# Minibinder design review: distal membrane-arm assembly complex protein 2-like

The target is distal membrane-arm assembly complex protein 2-like isoform X3, from Anura.

Target sequence: MAAPRLMQSVRALPAAGRGCLRSSSTISSSHPKQTVLKYLREKVSAAPTVRKWRQEIGFWVRKNKNELYLEMEGSHGKYAAAAHYTLKMGGGVRFHGHPEWFRPDRLGRYTWDFLRHKDVPIECVDLSGSVATYDGLSNIVKLRELRELNLSRCAYIDDWALSRLHVWKDSLEVLSLAGCLRVTERGLASLHHLRNLKHLDVSDLPAVSHKGLVMILMEEMLPACEIVGIDYTDGLYTEDQPASPEPVI

Starting binder sequence: MSEEKKEEAEMLKEVIKLVKKSKKKKKSDDDDDFLDDLLYFLEELKEGLKKDKNFEEIRPPLKQLLKYFKK

This is the structural model for those sequences.
């Protein structure tokens, strides 16, 4: 029988010799009430003015609203969790075969009536004007039947978030990114996976450069898709020149 | 609940009431976003405190908010 490894006993014993010095026994506590109290103590309580409160609370609310609703998914399924997330964001959902939208009222309140459809696929999600983020999209990526997604004016949707939309390559037909201020041409390039996309709104994307060239490339990527919101001449001329009609010559 | 904790719970309720009143008076988009976020945060704090009843460190920030909304 071969003797134990002598080199391992004298080598940089990083794991074996010190293997129990550091424990990975971190107890995860993501309970919302503890998160609020800790955040209040550490970030908001130290703020000397309401202006600093505005920044810290805004960040906290965005993180809290974009958490994964795993308990809802476990109790009522993926459609209920997605509906809950979307309604909590102030948006709306529409279920397969049903013409009505489930939306909050003007005070942001909504009923649990969407649970009548917990086994019915969601086909439309409207998150327009919400604080939806890359992380928050985890609540809806399991919606295999999603046909329409509205992310218009979502200030925190970026190129990274757009890289997640490939999960809907076989289902998504309508997408709006109008007014997503953080989206660049790199994010738009990731949309090439959306084989069934028929309508794409890319209006008001100030972080996209050379919009005319981007439009041409997007039409090559998505030849069956109606792409709206970009003028073909945008970015083909100097910034000081007004957009002109096509030359007569 | 101690007398201090009762006072802090009443302070939280008062701040929430003042934020709601401010929200009805203000129509600015920027003010609406902040007041919505603040109200959401305060309601979550209230719900969290119902179970734990640990109010020990919330008095200073609540006092600051009371001063802000009462002027």
């Amino acid at each position: 029988m071969a003797a134990p490894r002598l080199m391992q006993s004298v080598r940089a014993l990083p794991a074996a010799g010190r293997g129990c010095l550091r424990s990975s026994s971190t107890i995860s506590s993501s309970h919302p009430k503890q998160t609020v109290l800790k955040y209040l103590r550490e970030k908001v309580s130290a703020a000397p003015t309401v202006r600093k409160w505005r920044q810290e609370i805004g960040f906290w609310v965005r993180k809290n609203k974009n958490e994964l609703y795993l308990e809802m998914e476990g109790s009522h399924g993926k459609y209920a969790a997605a509906a809950h997330y979307t309604l909590k964001m102030g948006g709306g959902v529409r279920f397969h075969g049903h013409p009505e939208w489930f939306r909050p009222d003007r005070l942001g309140r909504y009923t649990w009536d969407f649970l009548r459809h917990k086994d019915v696929p969601i086909e439309c999600v409207d998150l327009s004007g919400s604080v939806a983020t890359y992380d928050g999209l985890s609540n809806i990526v399991k919606l295999r039947e999603l046909r329409e997604l509205n992310l218009s004016r979502c200030a925190y949707i970026d190129d990274w978030a757009l890289s997640r939309l490939h999960v809907w390559k076989d289902s998504l037909e309508v997408l709006s990114l109008a007014g997503c201020l953080r989206v660049t041409e790199r994010g738009l390039a990731s949309l090439h996976h959306l084989r069934n996309l028929k309508h794409l709104d890319v209006s008001d994307l100030p972080a996209v450069s050379h919009k005319g060239l981007v439009m041409i490339l997007m039409e090559e990527m998505l030849p069956a898709c109606e792409i709206v919101g970009i003028d073909y001449t945008d970015g083909l001329y100097t910034e000081d020149q007004p957009a002109s009609p096509e030359p007569v010559i | 609940m101690s007398e201090e904790k009762k006072e802090e719970a009443e302070m939280l309720k008062e701040v929430i009431k003042l934020v709601k009143k401010s929200k009805k008076k203000k129509k600015s988009d920027d003010d609406d976003d902040f007041l919505d976020d603040l109200l959401y945060f305060l309601e979550e704090l209230k719900e969290g405190l119902k179970k734990d009843k640990n109010f020990e460190e919330i008095r200073p920030p609540l006092k600051q908010l009371l001063k802000y909304f009462k002027k």

The structures and outcomes described here are a model's predictions, plausible but unverified by measurement.

## Phe34 to Arg

Phe34, in the binder's second helix, rests against target Val50 and Arg54. Mutating it to Arg sharply weakens predicted affinity, so the starting design remains the parent sequence. The candidate cannot be reliably placed on the target. Arg probably sacrifices aromatic packing while bringing a like charge toward target Arg54.

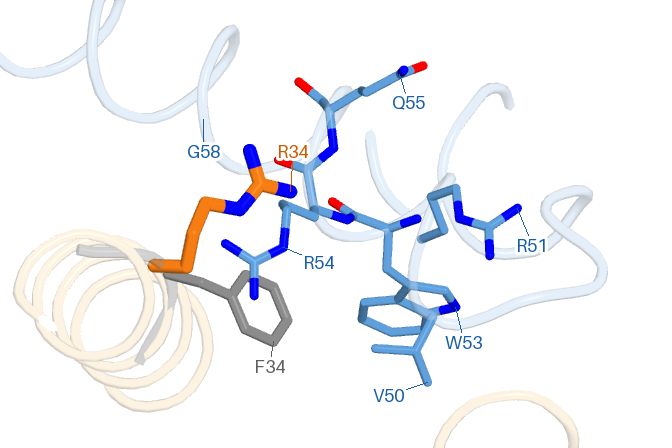
Phe34 (gray) to Arg (orange), overlaid on the parent's pose, with target Val50, Trp53 and Arg54 in blue. Only one of the repeated predictions is pictured each time, with dashes for its possible hydrogen bonds; some don't hold up in repeat predictions, and the text doesn't count them.

## Phe34 to Glu, Leu38 to Glu and Asp52 to Phe

Besides Phe34, this candidate changes Leu38, which grazes target Ile57, and loop residue Asp52, which meets target Lys33. Its predicted affinity sinks far below the parent's. No dependable binding arrangement emerges. Two new charges on a nonpolar helix face may be responsible, but no mutation is isolated.

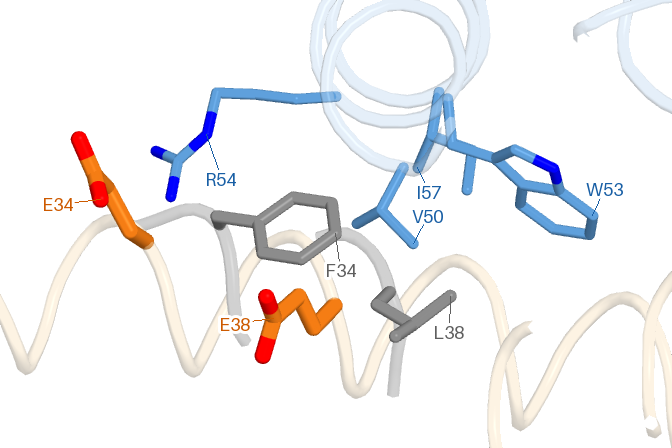
Phe34 to Glu and Leu38 to Glu, overlaid on the parent's pose near target Val50, Arg54 and Ile57.

## Pro61 to Phe

Pro61, in the binder's third helix, contacts target Leu40 and Trp53. Judged against the parent, the Phe variant's modelled hold is firmer, and it becomes the parent sequence. Phe61 keeps both contacts and adds target Val44 and Ile57, while the binder shifts and its Phe34 leaves target Val50. The larger ring probably fills this hydrophobic patch better.

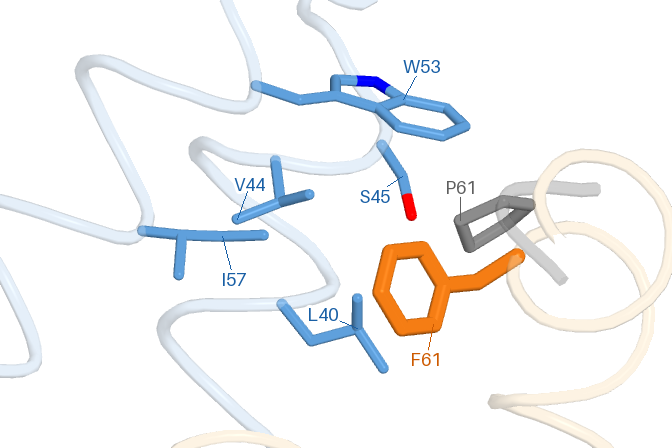
Pro61 to Phe among target Leu40, Val44, Trp53 and Ile57.

## Gln64 to Leu

One turn along, binder Gln64 lies against target Trp53. Leu is expected to leave binding as is, and is not kept. It touches the same ring, so the extra hydrophobicity apparently finds no new partner.

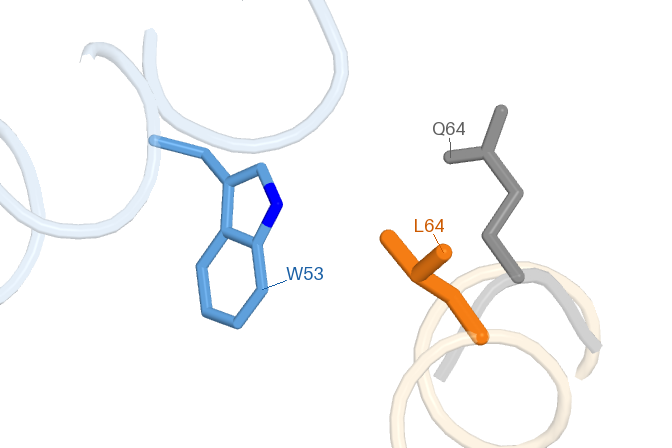
Gln64 to Leu beside target Trp53.

## Tyr68 to Glu

Tyr68, late in the binder's third helix, covers target Val50. Glu weakens predicted affinity and is dropped. The binder moves and Glu68 only brushes that valine, suggesting that a carboxylate is a poor substitute for a ring on this nonpolar surface.

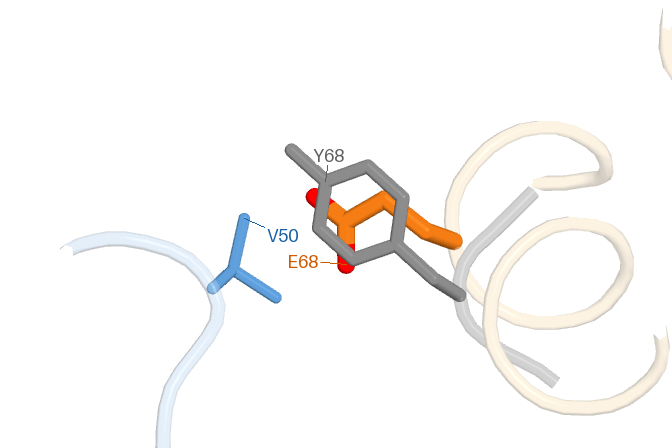
Tyr68 to Glu beside target Val50.

## Ser28 to Asp

Ser28 sits in a binder loop without lasting target contact. The Asp variant's predicted affinity stays about level with the parent's, so Ser remains. Asp28 also finds no partner, which may explain the tie, although binder Lys20 now meets target Leu107.

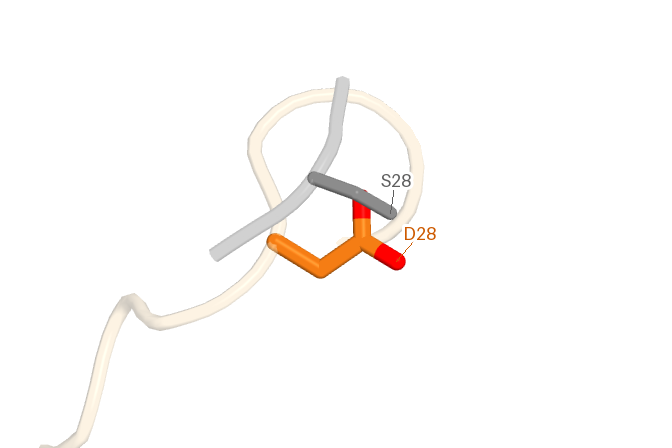
Ser28 to Asp, with no target residue near enough to draw.

## Asp30 to Glu, Asp37 to Tyr and Phe41 to His

Binder loop residue Asp30 makes a backbone hydrogen bond to target Arg54. In the second helix, Asp37 touches target Gly58 and Val61, and Phe41 nestles among target Val36, Leu40, Ile57 and Trp60. Against the parent, this candidate's computed hold is far looser, and it is discarded. The model settles on no convincing placement. Putting polar His into a hydrophobic cluster is a plausible cause, though either other mutation could contribute.

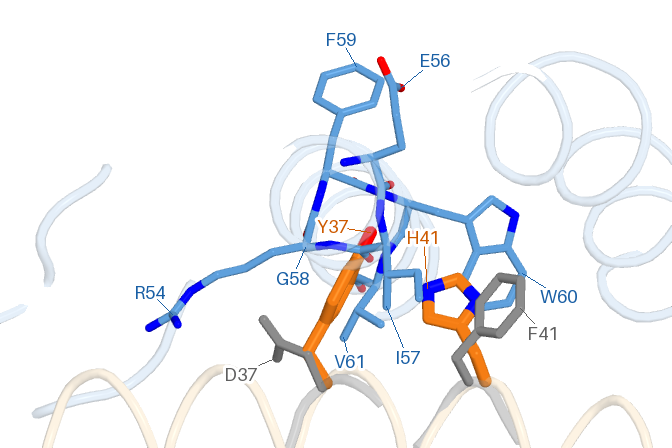
Phe41 to His and Asp37 to Tyr, overlaid on the parent's pose near target Ile57, Trp60 and Val61.

## Glu44 to Asn

Glu44, in the binder's second helix, leans on target Trp60. Asn is expected to leave binding about the same, and the parent stands. Asn44 preserves the contact, which apparently needs no negative charge.

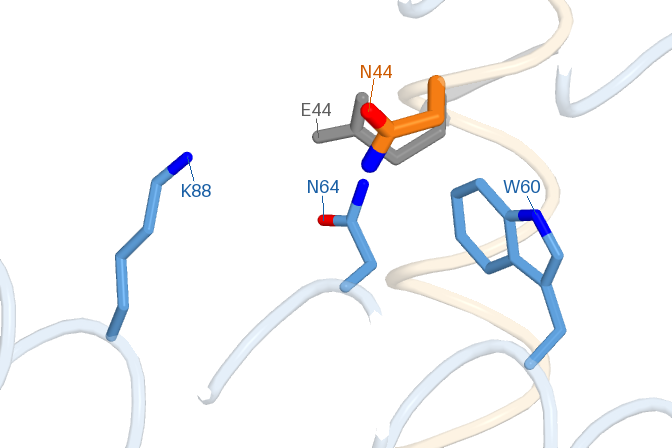
Glu44 to Asn near target Trp60, Asn64 and Lys88.

## Lys20 to Glu, Leu45 to Ile and Gly48 to Ala

Lys20, in the binder's first helix, has no consistent target partner. In the second, Leu45 contacts target Val36, Leu37 and Leu40, and Gly48 skims target Lys33. Together the mutations improve predicted affinity, and all enter the parent sequence.

Glu20 grazes target Leu107, Ile45 retains target Val36 and Leu37, and Ala48 meets target Leu37. The binder resettles, bringing Phe41 to target Val44, Glu44 to target Val36 and Phe55 to target Leu40. Ala may steady the helix while adding nonpolar surface, but the gain belongs to the whole set.

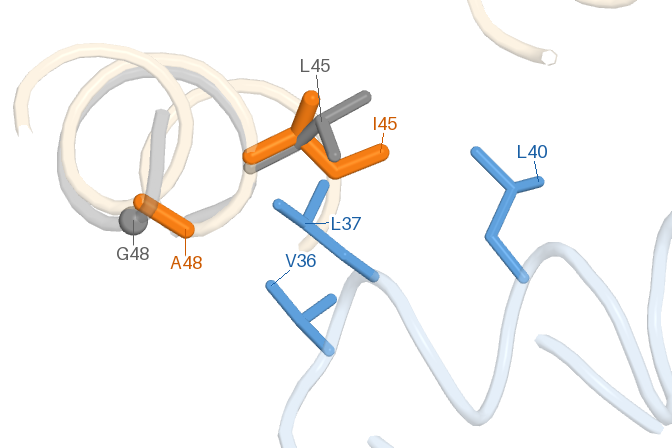
Leu45 to Ile and Gly48 to Ala near target Val36, Leu37 and Leu40, with the old binder overlaid on the new pose.

## Lys23 to Ile, Glu47 to Asp and Leu49 to Ala

Binder Lys23, in the first helix, hydrogen-bonds to the backbone of target Arg106. In the second, Glu47 forms a salt bridge with target Arg18, and Leu49 touches target Leu37. The candidate's predicted affinity stays roughly level, and it is not adopted. In a shifted pose, binder Ile23 and Leu39 reach target Leu107, but Asp47 loses the bridge and Ala49 scarcely reaches target Leu37. Binder Asp37 and Phe55 also shed contacts, so gains and losses may cancel.

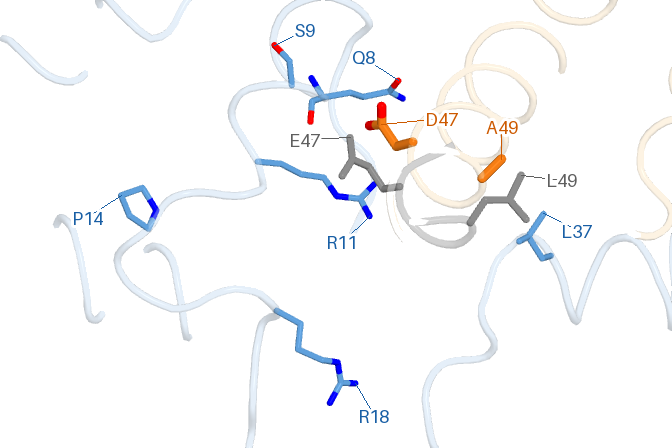
Glu47 to Asp and Leu49 to Ala near target Arg18 and Leu37.

## Glu44 to Tyr

Binder Glu44 now pairs with target Arg18 and touches target Val36 and Trp60. Judged against the parent, the Tyr variant's modelled hold is neither firmer nor looser, so Glu stays. Tyr44 keeps the packing and trades the salt bridge for a hydrogen bond to target Asn64. A shift costs binder Phe34, Gln64 and Tyr68 contacts with target Trp53, perhaps offsetting any benefit.

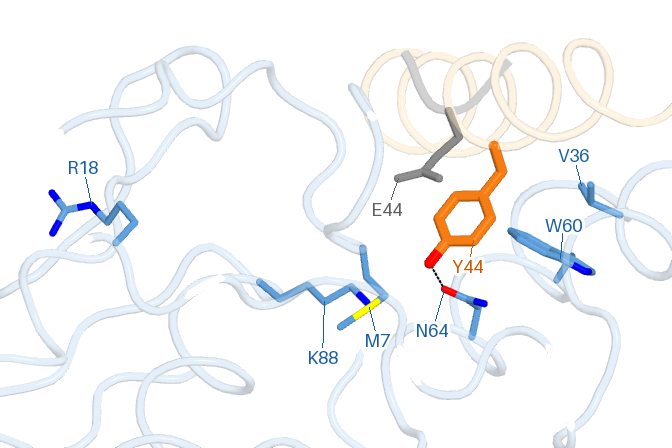
Glu44 to Tyr among target Arg18, Val36, Trp60 and Asn64.

## Leu49 to Lys

Binder Leu49 rests on target Leu37. Lys is expected to leave binding as is, and is not retained. Lys49 keeps the contact, probably through its hydrocarbon stem. Elsewhere, new salt bridges from binder Asp30 to target Arg54 and binder Glu56 to target Arg41 may balance packing lost by binder Glu44 and Phe55.

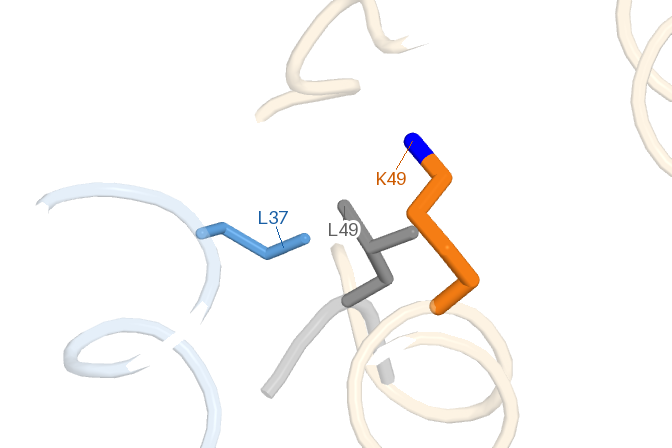
Leu49 to Lys beside target Leu37.

## Asp32 to Phe

Binder loop residue Asp32 makes no persistent target contact. Phe leaves predicted affinity essentially unchanged, and Asp remains. The ring also goes unpartnered, probably explaining the result, though binder Asp31 gains a salt bridge to target Arg54.

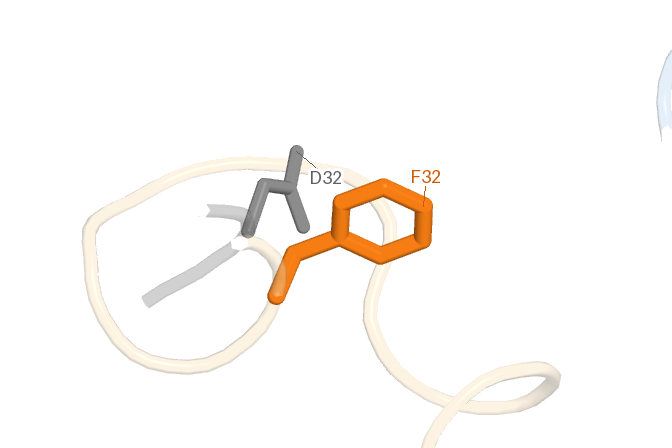
Asp32 to Phe, with no target residue within drawing range.

## Lys23 to Ile, Asp37 to Asn and Glu44 to Asn

In the parent, Lys23 bonds to the backbone of target Arg106, Asp37 meets target Gly58 and Val61, and Glu44 engages target Arg18, Val36 and Trp60. The candidate's predicted affinity rises above the parent's, and all three mutations carry forward.

Ile23 makes a backbone hydrogen bond to target Arg106 and joins binder Leu39 against target Leu107. Asn37 keeps target Val61, and Asn44 keeps target Val36 and Trp60. As the binder shifts, its Asp32 pairs with target Arg54 and its Gln64 loses a hydrogen bond to target Trp53. Covering target Leu107 may help, but Ile23 and Asn44 each appear in earlier ties, so Asn37 or the combination may matter.

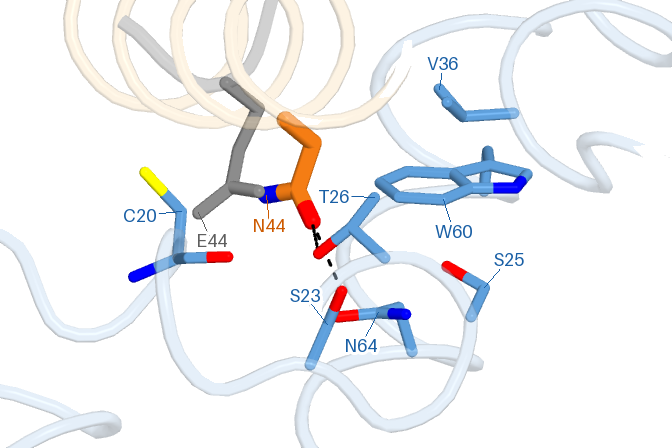
Glu44 to Asn near target Val36, Trp60 and Asn64.

## Lys51 to Gln

Lys51, ending the binder's second helix, lacks a stable target contact. Against the parent, the Gln variant's computed hold is about equal, and Lys stays. Gln51 is similarly unengaged, suggesting that this position contributes little.

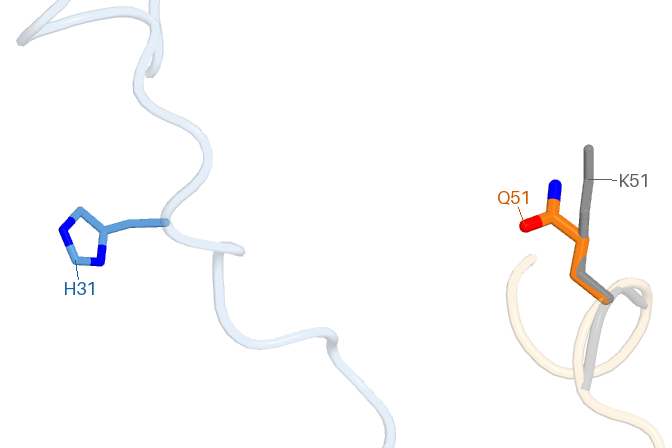
Lys51 to Gln near target His31.

## Lys24 to Phe, Asn37 to Ile and Asn44 to Lys

Binder Lys24, in the first helix, lies on target Leu107, while Asn37 meets target Val61 and Asn44 meets target Val36 and Trp60. These mutations are expected to weaken binding greatly, and are rejected. With no trustworthy pose, contacts cannot explain the loss. Binder Lys44 might be repelled by nearby positive target residues, but it is not tested alone.

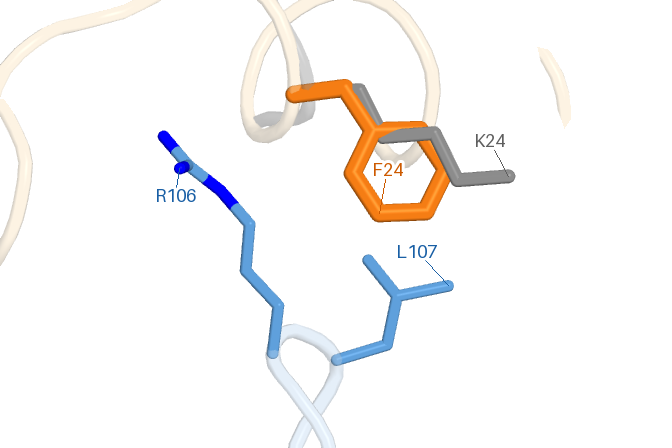
Lys24 to Phe, overlaid on the parent's pose beside target Arg106 and Leu107.

## The resulting design

The best design carries Lys20 to Glu, Lys23 to Ile, Asp37 to Asn, Glu44 to Asn, Leu45 to Ile, Gly48 to Ala and Pro61 to Phe. It is predicted to bind far better than the start, with a confidently modelled interface.

Final binder sequence: MSEEKKEEAEMLKEVIKLVEKSIKKKKSDDDDDFLDNLLYFLENIKEALKKDKNFEEIRPFLKQLLKYFKK

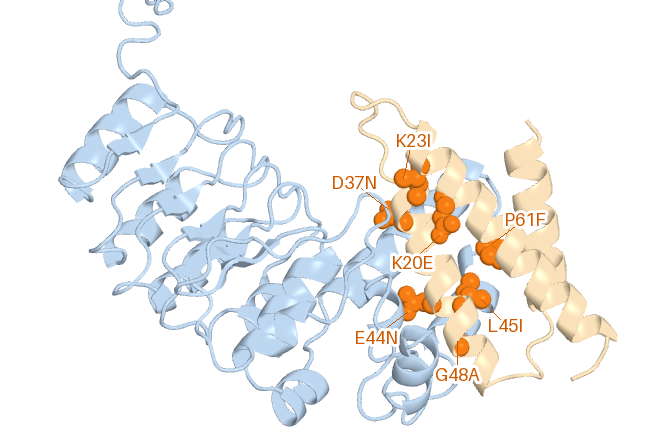
The final complex, with the target pale blue, the binder pale orange and the mutated side chains as orange spheres.

## What the predictions favor

The predictions favor aromatic side chains against the target's hydrophobic helical surface. Binder Phe61, on target Leu40, Val44 and Trp53, is the only gain traced to one mutation, and single mutations also support keeping binder Phe34 and Tyr68 beside target Trp53 and Arg54. Binder Tyr40 and Phe41 pack extensively around target Trp60, though neither is tested alone.

Around this core, the model favors nonpolar binder Ile45 and Ala48 at target Leu37, binder Ile23 at target Leu107, and neutral Asn at binder positions 37 and 44, all supported only in combination. Acidic binder Asp32 and Glu57 complement target Arg54 and Arg41.

The single substitutions tried at binder positions 28, 32, 44, 49, 51 and 64 make little predicted difference. The main thing to avoid is replacing an interface aromatic with a charged or polar side chain, since every candidate that does so is predicted to bind more weakly.